# Nanobody design against a DUF7668 domain

A leucine on a helix, with a proline one turn further along, marks the site where the starting nanobody (VHH) meets its target, a DUF7668 domain-containing protein from Micrococcales. No experiment stands behind the structures or outcomes here; all are computed predictions.

Target sequence: MNVIRPPEGEEEGPIPLAWRPTLTAIVDSLVRRDPVVAQHLQDVERVSDAVRDQCVEALAAYGDIEFVRLPKSSWDSSVCQKWGDYWRCYIDLWTAQEGRSDLVLEVTARVTPNGFRFAVGSAYVP

Starting binder: QVQLVESGGGLVQAGGSLRLSCAASGSISSDAVMGWYRQAPGKQRELVAAIDGDGSTDYADSVKGRFTLSRDNAKNTVYLQMNSLKPEDTAVYYCNVLDEGDYWGQGTQVTVSS

This is the structural model for those sequences.
């Protein structure tokens, strides 16, 4: 299959349907503060303690605000960009009190011979 | 636990049509995404089409306009209508359900002859 590798910062697009359940489960795991992020997801690379702690601390530091399981409305604004041979997903996180927050979770997606694999990056305000 | 039963594969001449079905047994959430992947010999498995619980669909560029994915939520069944088939559509087609787990059918062979 011919693959065109665009330069950094190429056009954003919506999150593919096939990735949404996994991304939702990752966010839910962080919201619950699971000791091992997304432990039951075969398509998610093991999340190091350092990455997990950064993400959980970013949620906690956002304010006196309760983050929630990712609603379907997040997909109206969340985007991904192709970067060489992987995609960067920018997932808008949501709260009970304010709805959509300024905080995003960055997750990379890669094509594998049998589907897709995801790696959790960090949570931050862009 | 989810089990998937695929049907509808076979041999067809180029330009013809086939309809694949995949019935999911067991409990799946409203967030689950169902769809079809395919794998030709010596190639990577590729996503063909996906559908969510609301009926929104994604298609691979190579099948857009020729294949239509639909879902019967009451039966937890998806249907892939494949029209204007080409020899390059020859592959094993796998049903997939992504929920809390990742579930795959055993595959159904589609062979398109010239």
């Amino acid at each position: 299959m011919n693959v065109i590798r665009p330069p950094e910062g190429e056009e954003e697009g919506p999150i593919p349907l096939a990735w949404r359940p996994t991304l939702t489960a990752i966010v839910d795991s962080l919201v619950r503060r699971d000791p091992v992020v997304a432990q039951h997801l075969q398509d998610v690379e093991r999340v190091s303690d350092a990455v997990r702690d950064q993400c959980v601390e970013a949620l906690a530091a956002y304010g006196d605000i309760e983050f929630v399981r990712l609603p379907k409305s997040s997909w109206d604004s969340s985007v991904c960009q192709k970067w060489g041979d992987y995609w960067r997903c920018y997932i808008d996180l949501w709260t009970a009190q304010e709805g959509r927050s300024d905080l995003v979770l960055e997750v990379t997606a890669r094509v594998t011979p049998n589907g897709f694999r995801f790696a959790v990056g960090s949570a931050y305000v862009p | 636990q989810v089990q998937l039963v695929e049907s509808g594969g076979g041999l067809v001449q180029a330009g013809g049509s086939l309809r694949l079905s995949c019935a999911a047994s067991g409990s799946i959430s409203s967030d689950a995404v169902m769809g079809w992947y395919r794998q030709a010999p010596g190639k990577q498995r590729e996503l063909v089409a996906a559908i969510d619980g609301d009926g929104s669909t994604d298609y691979a560029d190579s099948v857009k306009g020729r294949f239509t994915l639909s879902r019967d939520n009451a039966k937890n069944t998806v249907y892939l209508q494949m029209n204007s088939l080409k020899p390059e559509d020859t592959a094993v087609y796998y049903c997939n359900v992504l929920d809390e787990g990742d579930y795959w059918g055993q595959g159904t062979q589609v062979t398109v002859s010239s």

Numbering runs sequentially along each chain and follows no antibody scheme. In the starting model, binder Val33, Asp52 and Asp58 gather around that leucine, target Leu17, while binder Val33 and Leu98 rest on target Pro21. Binder Asp31 and Asp54 form salt bridges with target Arg69 and Lys72, respectively. The framework lies against target Pro113 and Phe116.

## Trial 1

The p.Ser30Thr + p.Ile51Lys + p.Asp54Asn variant is set against the starting design, and its predicted binding is far inferior. Beforehand, CDR2 Asp54 pairs with target Lys72, while CDR1 Ser30 grazes that lysine and CDR2 Ile51 grazes target Leu17. The variant has no reliable placement on the target. Neutralizing the aspartate and adding a lysine may spoil the charge match, but the mutations are not tested separately.

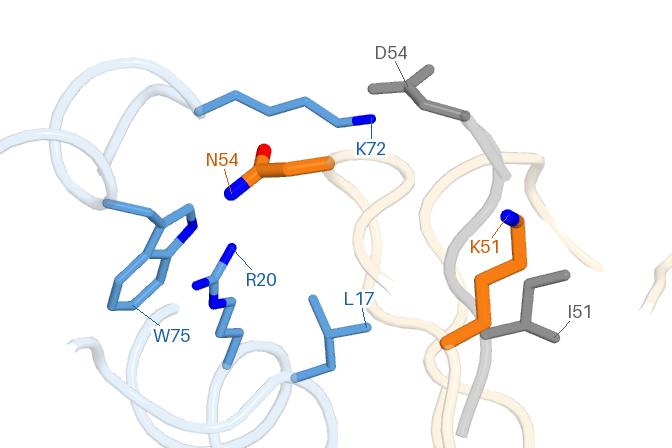
Binder p.Asp54Asn + p.Ile51Lys laid onto the earlier pose near target Leu17, Arg20 and Lys72, with old side chains gray, new ones orange and target residues blue. The close-ups each come from a single predicted structure, whose polar contacts are dashed; a bond that most other predictions lack is treated as absent in the text.

## Trial 2

For p.Ser30Glu + p.Asp31Glu + p.Asp58Asn versus the best design so far, the prediction is far worse. In the starting design, CDR1 Ser30 brushes target Lys72, Asp31 pairs with target Arg69, and CDR2 Asp58 packs against target Leu17 and hydrogen-bonds to its backbone. No dependable pose emerges for the variant. Glu31 keeps its charge and Asn58 loses one, but this trial cannot apportion the effect.

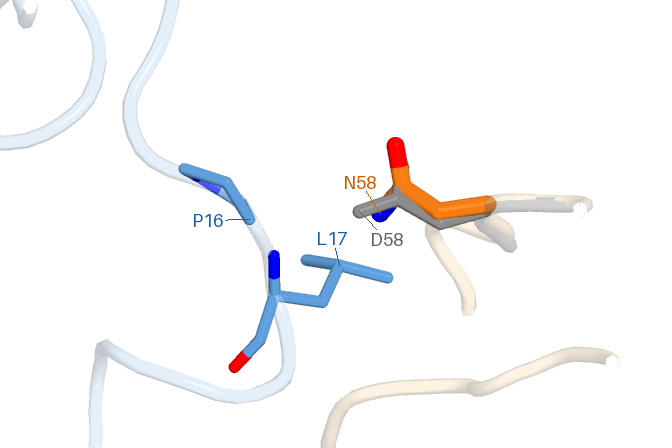
Binder p.Asp58Asn laid onto the earlier pose beside target Pro16 and Leu17.

## Trial 3

The p.Asp58Asn variant is expected to bind far more weakly than the best design so far. This CDR2 mutation alone leaves the complex without a convincing pose, so it could account for trial 2. Asparagine is close to aspartate in shape but neutral. A carboxylate is the stronger acceptor for a backbone NH, which suggests that the bond to target Leu17 benefits from the charge.

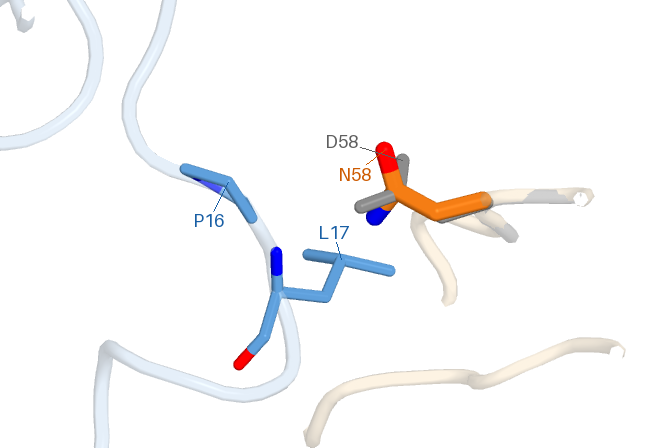
Binder p.Asp58Asn, superimposed on the earlier pose, with target Pro16 and Leu17.

## Trial 4

Assuming the binder acquires p.Asp31Tyr + p.Val33Ile + p.Asp99Phe, the modelled complex is less stable than with the best design so far. The nanobody also sits differently. In CDR1, Tyr31 trades the salt bridge with target Arg69 for packing on Asn114 and Gly115, and Ile33 leaves target Leu17 and Pro21 for Ile4, Arg5 and Phe116. CDR3 position 99 shifts from the edge of target Pro21 to the edge of Val111 through Pro113. The greasier side chains seem to favor another surface that does not repay the lost contacts.

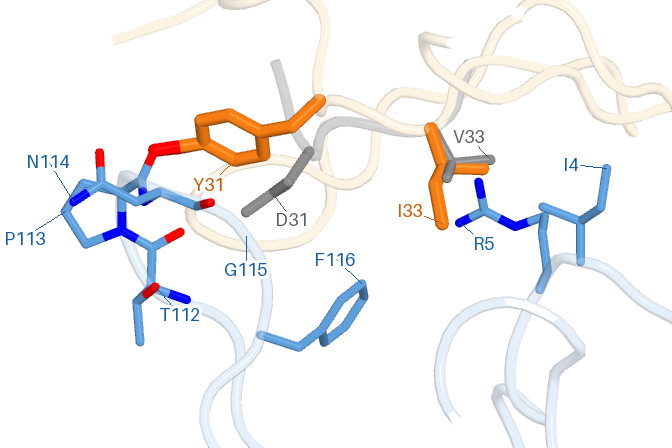
Binder p.Val33Ile + p.Asp31Tyr, with the old binder laid onto the new pose, near target Ile4, Arg5, Asn114 and Phe116.

## Trial 5

Set against the best design so far, p.Asp52Ser + p.Ser56Pro + p.Thr57Val shows far inferior predicted binding. These CDR2 positions all border target Leu17, with Asp52 packed against it and the others only skimming it. The variant cannot be placed with confidence. Serine offers less packing surface and proline constrains the loop backbone; either might contribute.

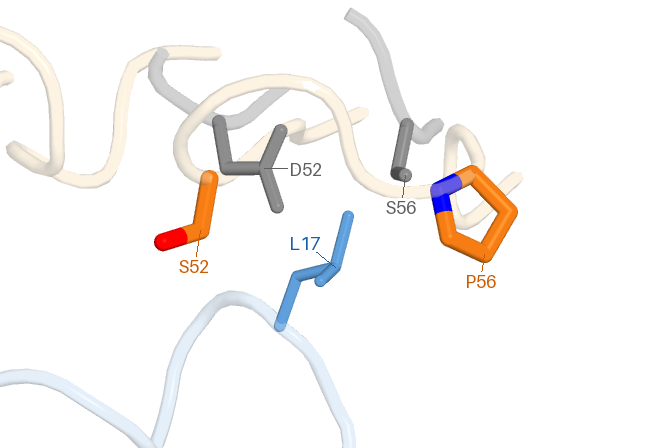
Binder p.Asp52Ser + p.Ser56Pro laid onto the earlier pose around target Leu17.

## Trial 6

For p.Ser56Val versus the best design so far, the computed outcome is worse. CDR2 Ser56 only brushes target Leu17, whereas valine packs against it. An added hydrophobic contact would ordinarily help, so the contacts do not explain this result. The binder stays as it began.

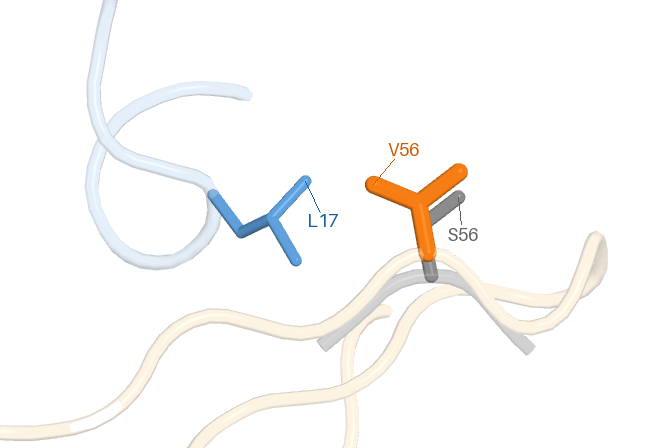
Binder p.Ser56Val next to target Leu17.

## Trial 7

The p.Asp31Ser + p.Leu98Asn + p.Gly101Arg variant is expected to bind more strongly than the best design so far. In CDR3, Asn98 retains leucine's packing on target Pro21 and adds hydrogen bonds to the Ala18 backbone and to Thr22. CDR1 Ser31 gives up the salt bridge with target Arg69, which binder Glu100 takes over while also packing on target Ala25. CDR3 Arg101 merely grazes target His40, where glycine had no steady contact.

An amide plausibly suits the polar groups along this helix, though no mutation can yet be credited alone. All three are carried forward.

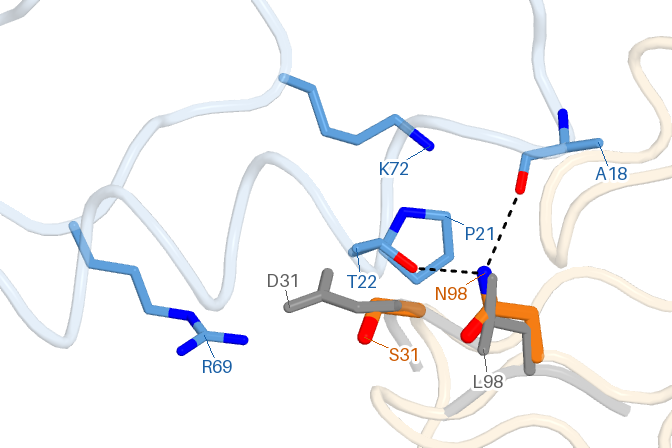
Binder p.Leu98Asn + p.Asp31Ser with target Ala18, Pro21, Thr22 and Arg69.

## Trial 8

If the binder acquires p.Asp102Asn, the complex is predicted to be more stable than with the best design so far. CDR3 Asp102 sits close to target Asp43, a loop residue of like charge. Asparagine hydrogen-bonds to it instead, probably turning repulsion into attraction with little change in size. The same substitution that hurts at binder position 58 helps here, where the partner is an acid. The mutation is kept.

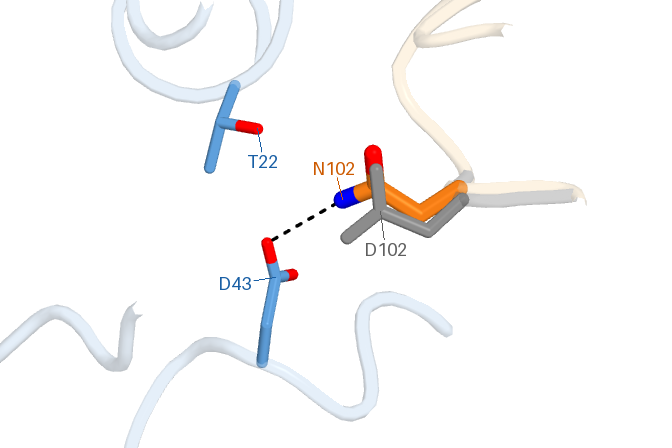
Binder p.Asp102Asn with target Thr22 and Asp43.

## Trial 9

The p.Asn98Gln variant is compared with the best design so far, and its modelled binding is inferior. CDR3 Gln98 still packs on target Pro21 and bonds to Thr22, but the hydrogen bond to the Ala18 backbone disappears. Binder framework Leu47, by now resting on target Ala18, loses that contact too. The extra methylene probably carries the amide out of register with the helix.

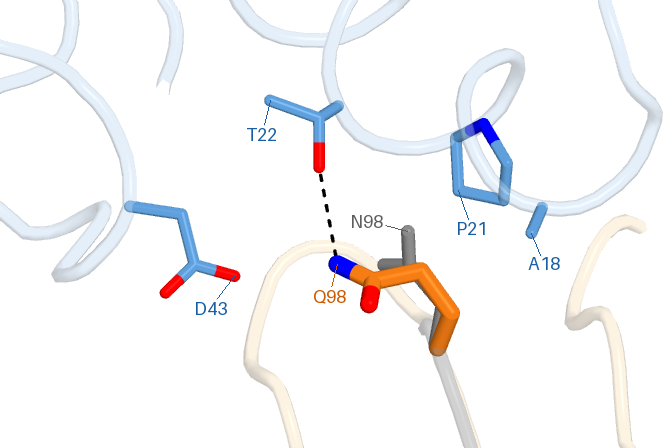
Binder p.Asn98Gln facing target Ala18, Pro21 and Thr22.

## Trial 10

For p.Ser31Met + p.Val33Trp + p.Arg101Ser against the best design so far, the prediction is far worse. Beforehand, CDR1 Val33 fits against target Leu17 and Pro21, Ser31 skims Pro21, and CDR3 Arg101 skims target His40 and Leu41. No trustworthy pose remains afterward. Tryptophan may be too large for the space valine fills, although the other mutations cannot be excluded.

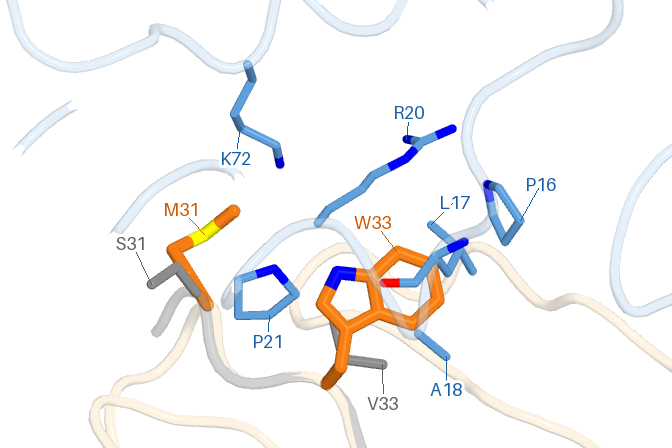
Binder p.Val33Trp + p.Ser31Met laid onto the earlier pose near target Leu17, Arg20 and Pro21.

## Trial 11

The p.Asp58Glu + p.Tyr59Leu + p.Glu100Leu variant is predicted to show far weaker binding than the best design so far. CDR2 Glu58 preserves the packing and backbone hydrogen bond at target Leu17 and also reaches Pro16, while position 59 has no steady contact either way. CDR3 Leu100 loses the salt bridge with target Arg69 and only brushes Pro21, Ala25 and Leu41.

Elsewhere, binder Arg45 loses its backbone hydrogen bond to target Pro113, and binder Leu47 leaves target Ala18. Binder Val33 and Trp104 gain packing on target Ala18 and Gly115, respectively, apparently too little compensation. The missing salt bridge is a plausible cause, but it is not isolated.

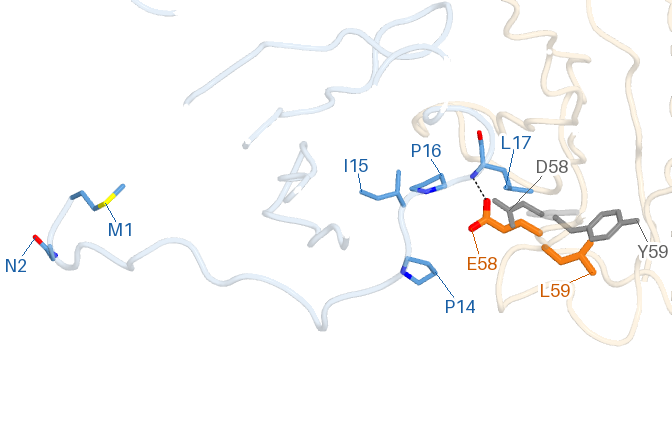
Binder p.Asp58Glu + p.Tyr59Leu near target Pro14, Pro16 and Leu17.

## Trial 12

Assuming the binder acquires p.Asn98Val, the computed complex is less stable than with the best design so far. Valine keeps the CDR3 packing on target Pro21 but cannot hydrogen-bond to Ala18 or Thr22, and new packing of binder Gln44 on target Val111 does not appear to offset this. Together with glutamine, the result suggests that position 98 needs both a polar group and the right reach.

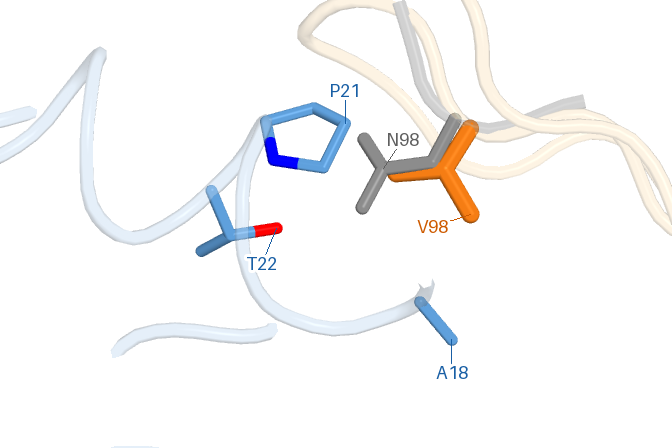
Binder p.Asn98Val beside target Ala18, Pro21 and Thr22.

## Trial 13

Set against the best design so far, p.Arg101Gly shows superior predicted binding. CDR3 Arg101 only brushes target His40 and Leu41, and glycine still brushes Leu41, so little is sacrificed. Neighboring binder Glu100 gains packing on target Pro21, perhaps because glycine lets the loop settle closer. This restores the starting residue and suggests that the gain in trial 7 came from its other mutations. Gly101 is carried forward.

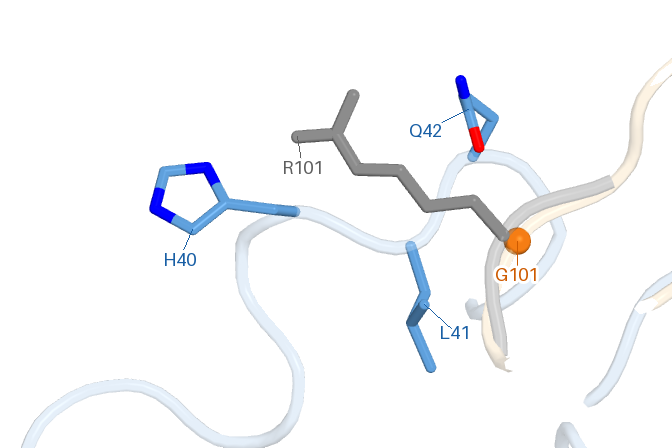
Binder p.Arg101Gly near target His40, Leu41 and Gln42.

## Trial 14

For p.Ile51Val + p.Asp52Asn + p.Asp58Glu versus the best design so far, the modelled outcome is far worse. Before mutation, Ile51 grazes target Leu17, Asp52 packs on it, and Asp58 both packs and bonds to its backbone. The variant has no reliable pose. Glu58 can keep that bond, as trial 11 shows, so the cause may lie in the other mutations or in several small CDR2 changes combined.

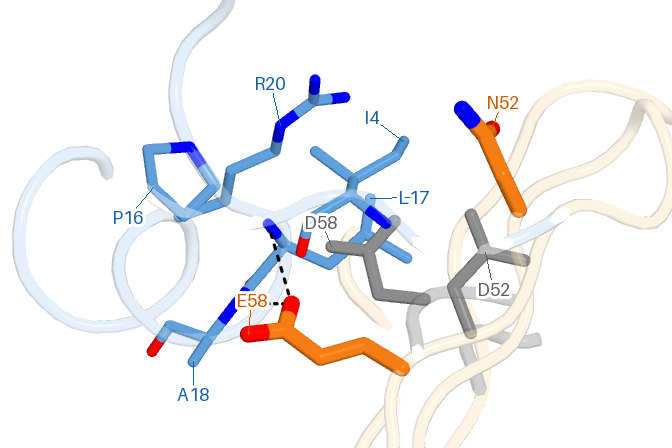
Binder p.Asp58Glu + p.Asp52Asn with target Pro16, Leu17 and Arg20.

## Trial 15

The p.Ala50Arg + p.Asp58Thr + p.Glu100Asp variant is expected to bind far more weakly than the best design so far. Its placement is too uncertain to assign contacts. In CDR2, arginine adds bulk where Ala50 skims target Leu17 and Ala18, and threonine removes the carboxylate that bonds to Leu17. In CDR3, aspartate shortens the side chain that lies across target Pro21 and Ala25 to reach Arg69. Any of these could matter.

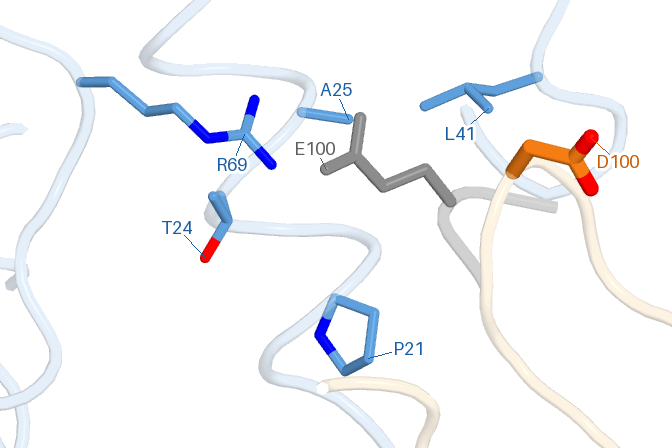
Binder p.Glu100Asp laid onto the earlier pose near target Pro21, Ala25 and Arg69.

## Trial 16

Given p.Ser31Gly + p.Val33Ile + p.Ser56Tyr, the complex is predicted to be about as stable as with the best design so far. CDR1 Ile33 packs on target Leu17 and Pro21 as valine does, and Gly31 still brushes Pro21 but no longer Arg69. CDR2 Tyr56, like serine, only grazes target Leu17, and binder Gln44 gains packing on target Val111. Isoleucine is thus compatible with this pose, so it may not be what moved the binder in trial 4. These mutations are not kept.

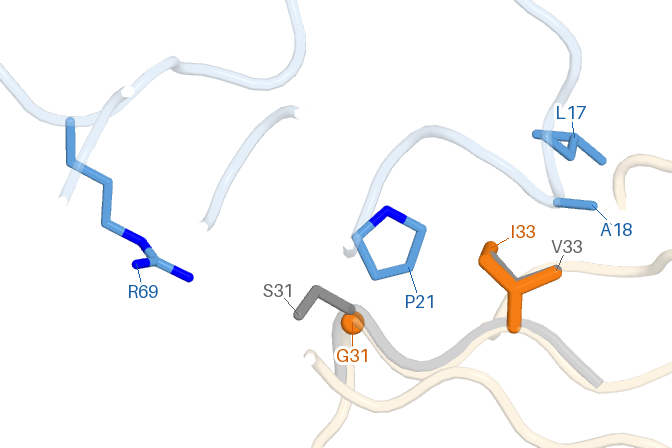
Binder p.Val33Ile + p.Ser31Gly with target Leu17, Pro21 and Arg69.

## Trial 17

The p.Asp58Ala variant is set against the best design so far, and its computed binding is inferior. CDR2 Ala58 loses the hydrogen bond and packing at target Leu17 and lies against Asn2, Val3 and Ile4 instead. Binder Leu47 moves from target Ala18 to Ile4, binder Arg45 loses its backbone bond to target Pro113, and binder Glu100 comes off target Pro21. Such widespread changes suggest that Asp58 helps position the whole nanobody.

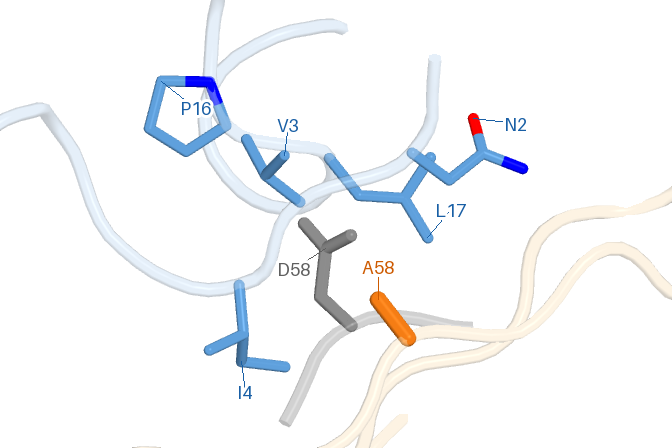
Binder p.Asp58Ala with target Asn2, Val3, Ile4 and Leu17.

## The overall best design

The best design comes from trial 13 and differs from the start by p.Asp31Ser + p.Leu98Asn + p.Asp102Asn. Its predicted binding is far better than the starting design's, and its interface is modelled with confidence.

Final binder: QVQLVESGGGLVQAGGSLRLSCAASGSISSSAVMGWYRQAPGKQRELVAAIDGDGSTDYADSVKGRFTLSRDNAKNTVYLQMNSLKPEDTAVYYCNVNDEGNYWGQGTQVTVSS

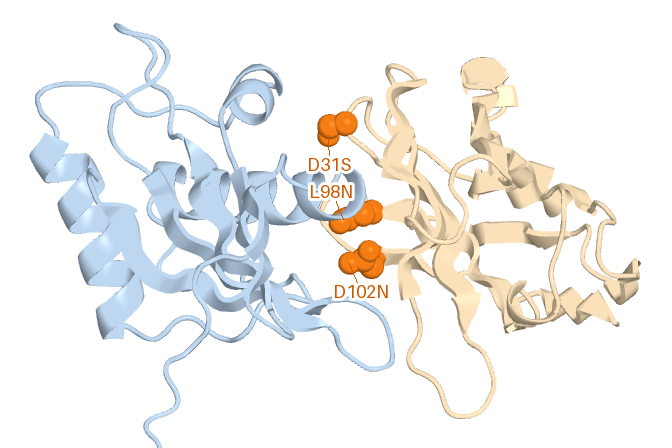
The whole final complex, with the target pale blue, the binder pale orange and side chains that differ from the start as orange spheres.

## What this target wants from a binder

Around target Leu17, the predictions favor aspartate at binder position 58, bonded to the backbone, and a modest aliphatic residue at 33, valine or isoleucine, spanning Leu17 and Pro21. Binder Asp52 packs on Leu17 and Asp54 pairs with target Lys72, although neither is tested alone.

In CDR3, they favor asparagine at 98 for target Ala18 and Thr22, glycine over arginine at 101, and asparagine at 102 opposite target Asp43. Binder Glu100 supplies the reach and charge for target Arg69. The framework completes the interface, with Gln44 and Arg45 at target Pro113 and Leu47 on target Ala18.

The predictions disfavor an acid facing target Asp43, a longer or nonpolar side chain at binder position 98, valine at 56, and replacing Asp58. Combinations that put tryptophan at 33, place a basic residue at 50 or 51, or replace Glu100 also fare poorly, though the individual causes remain uncertain.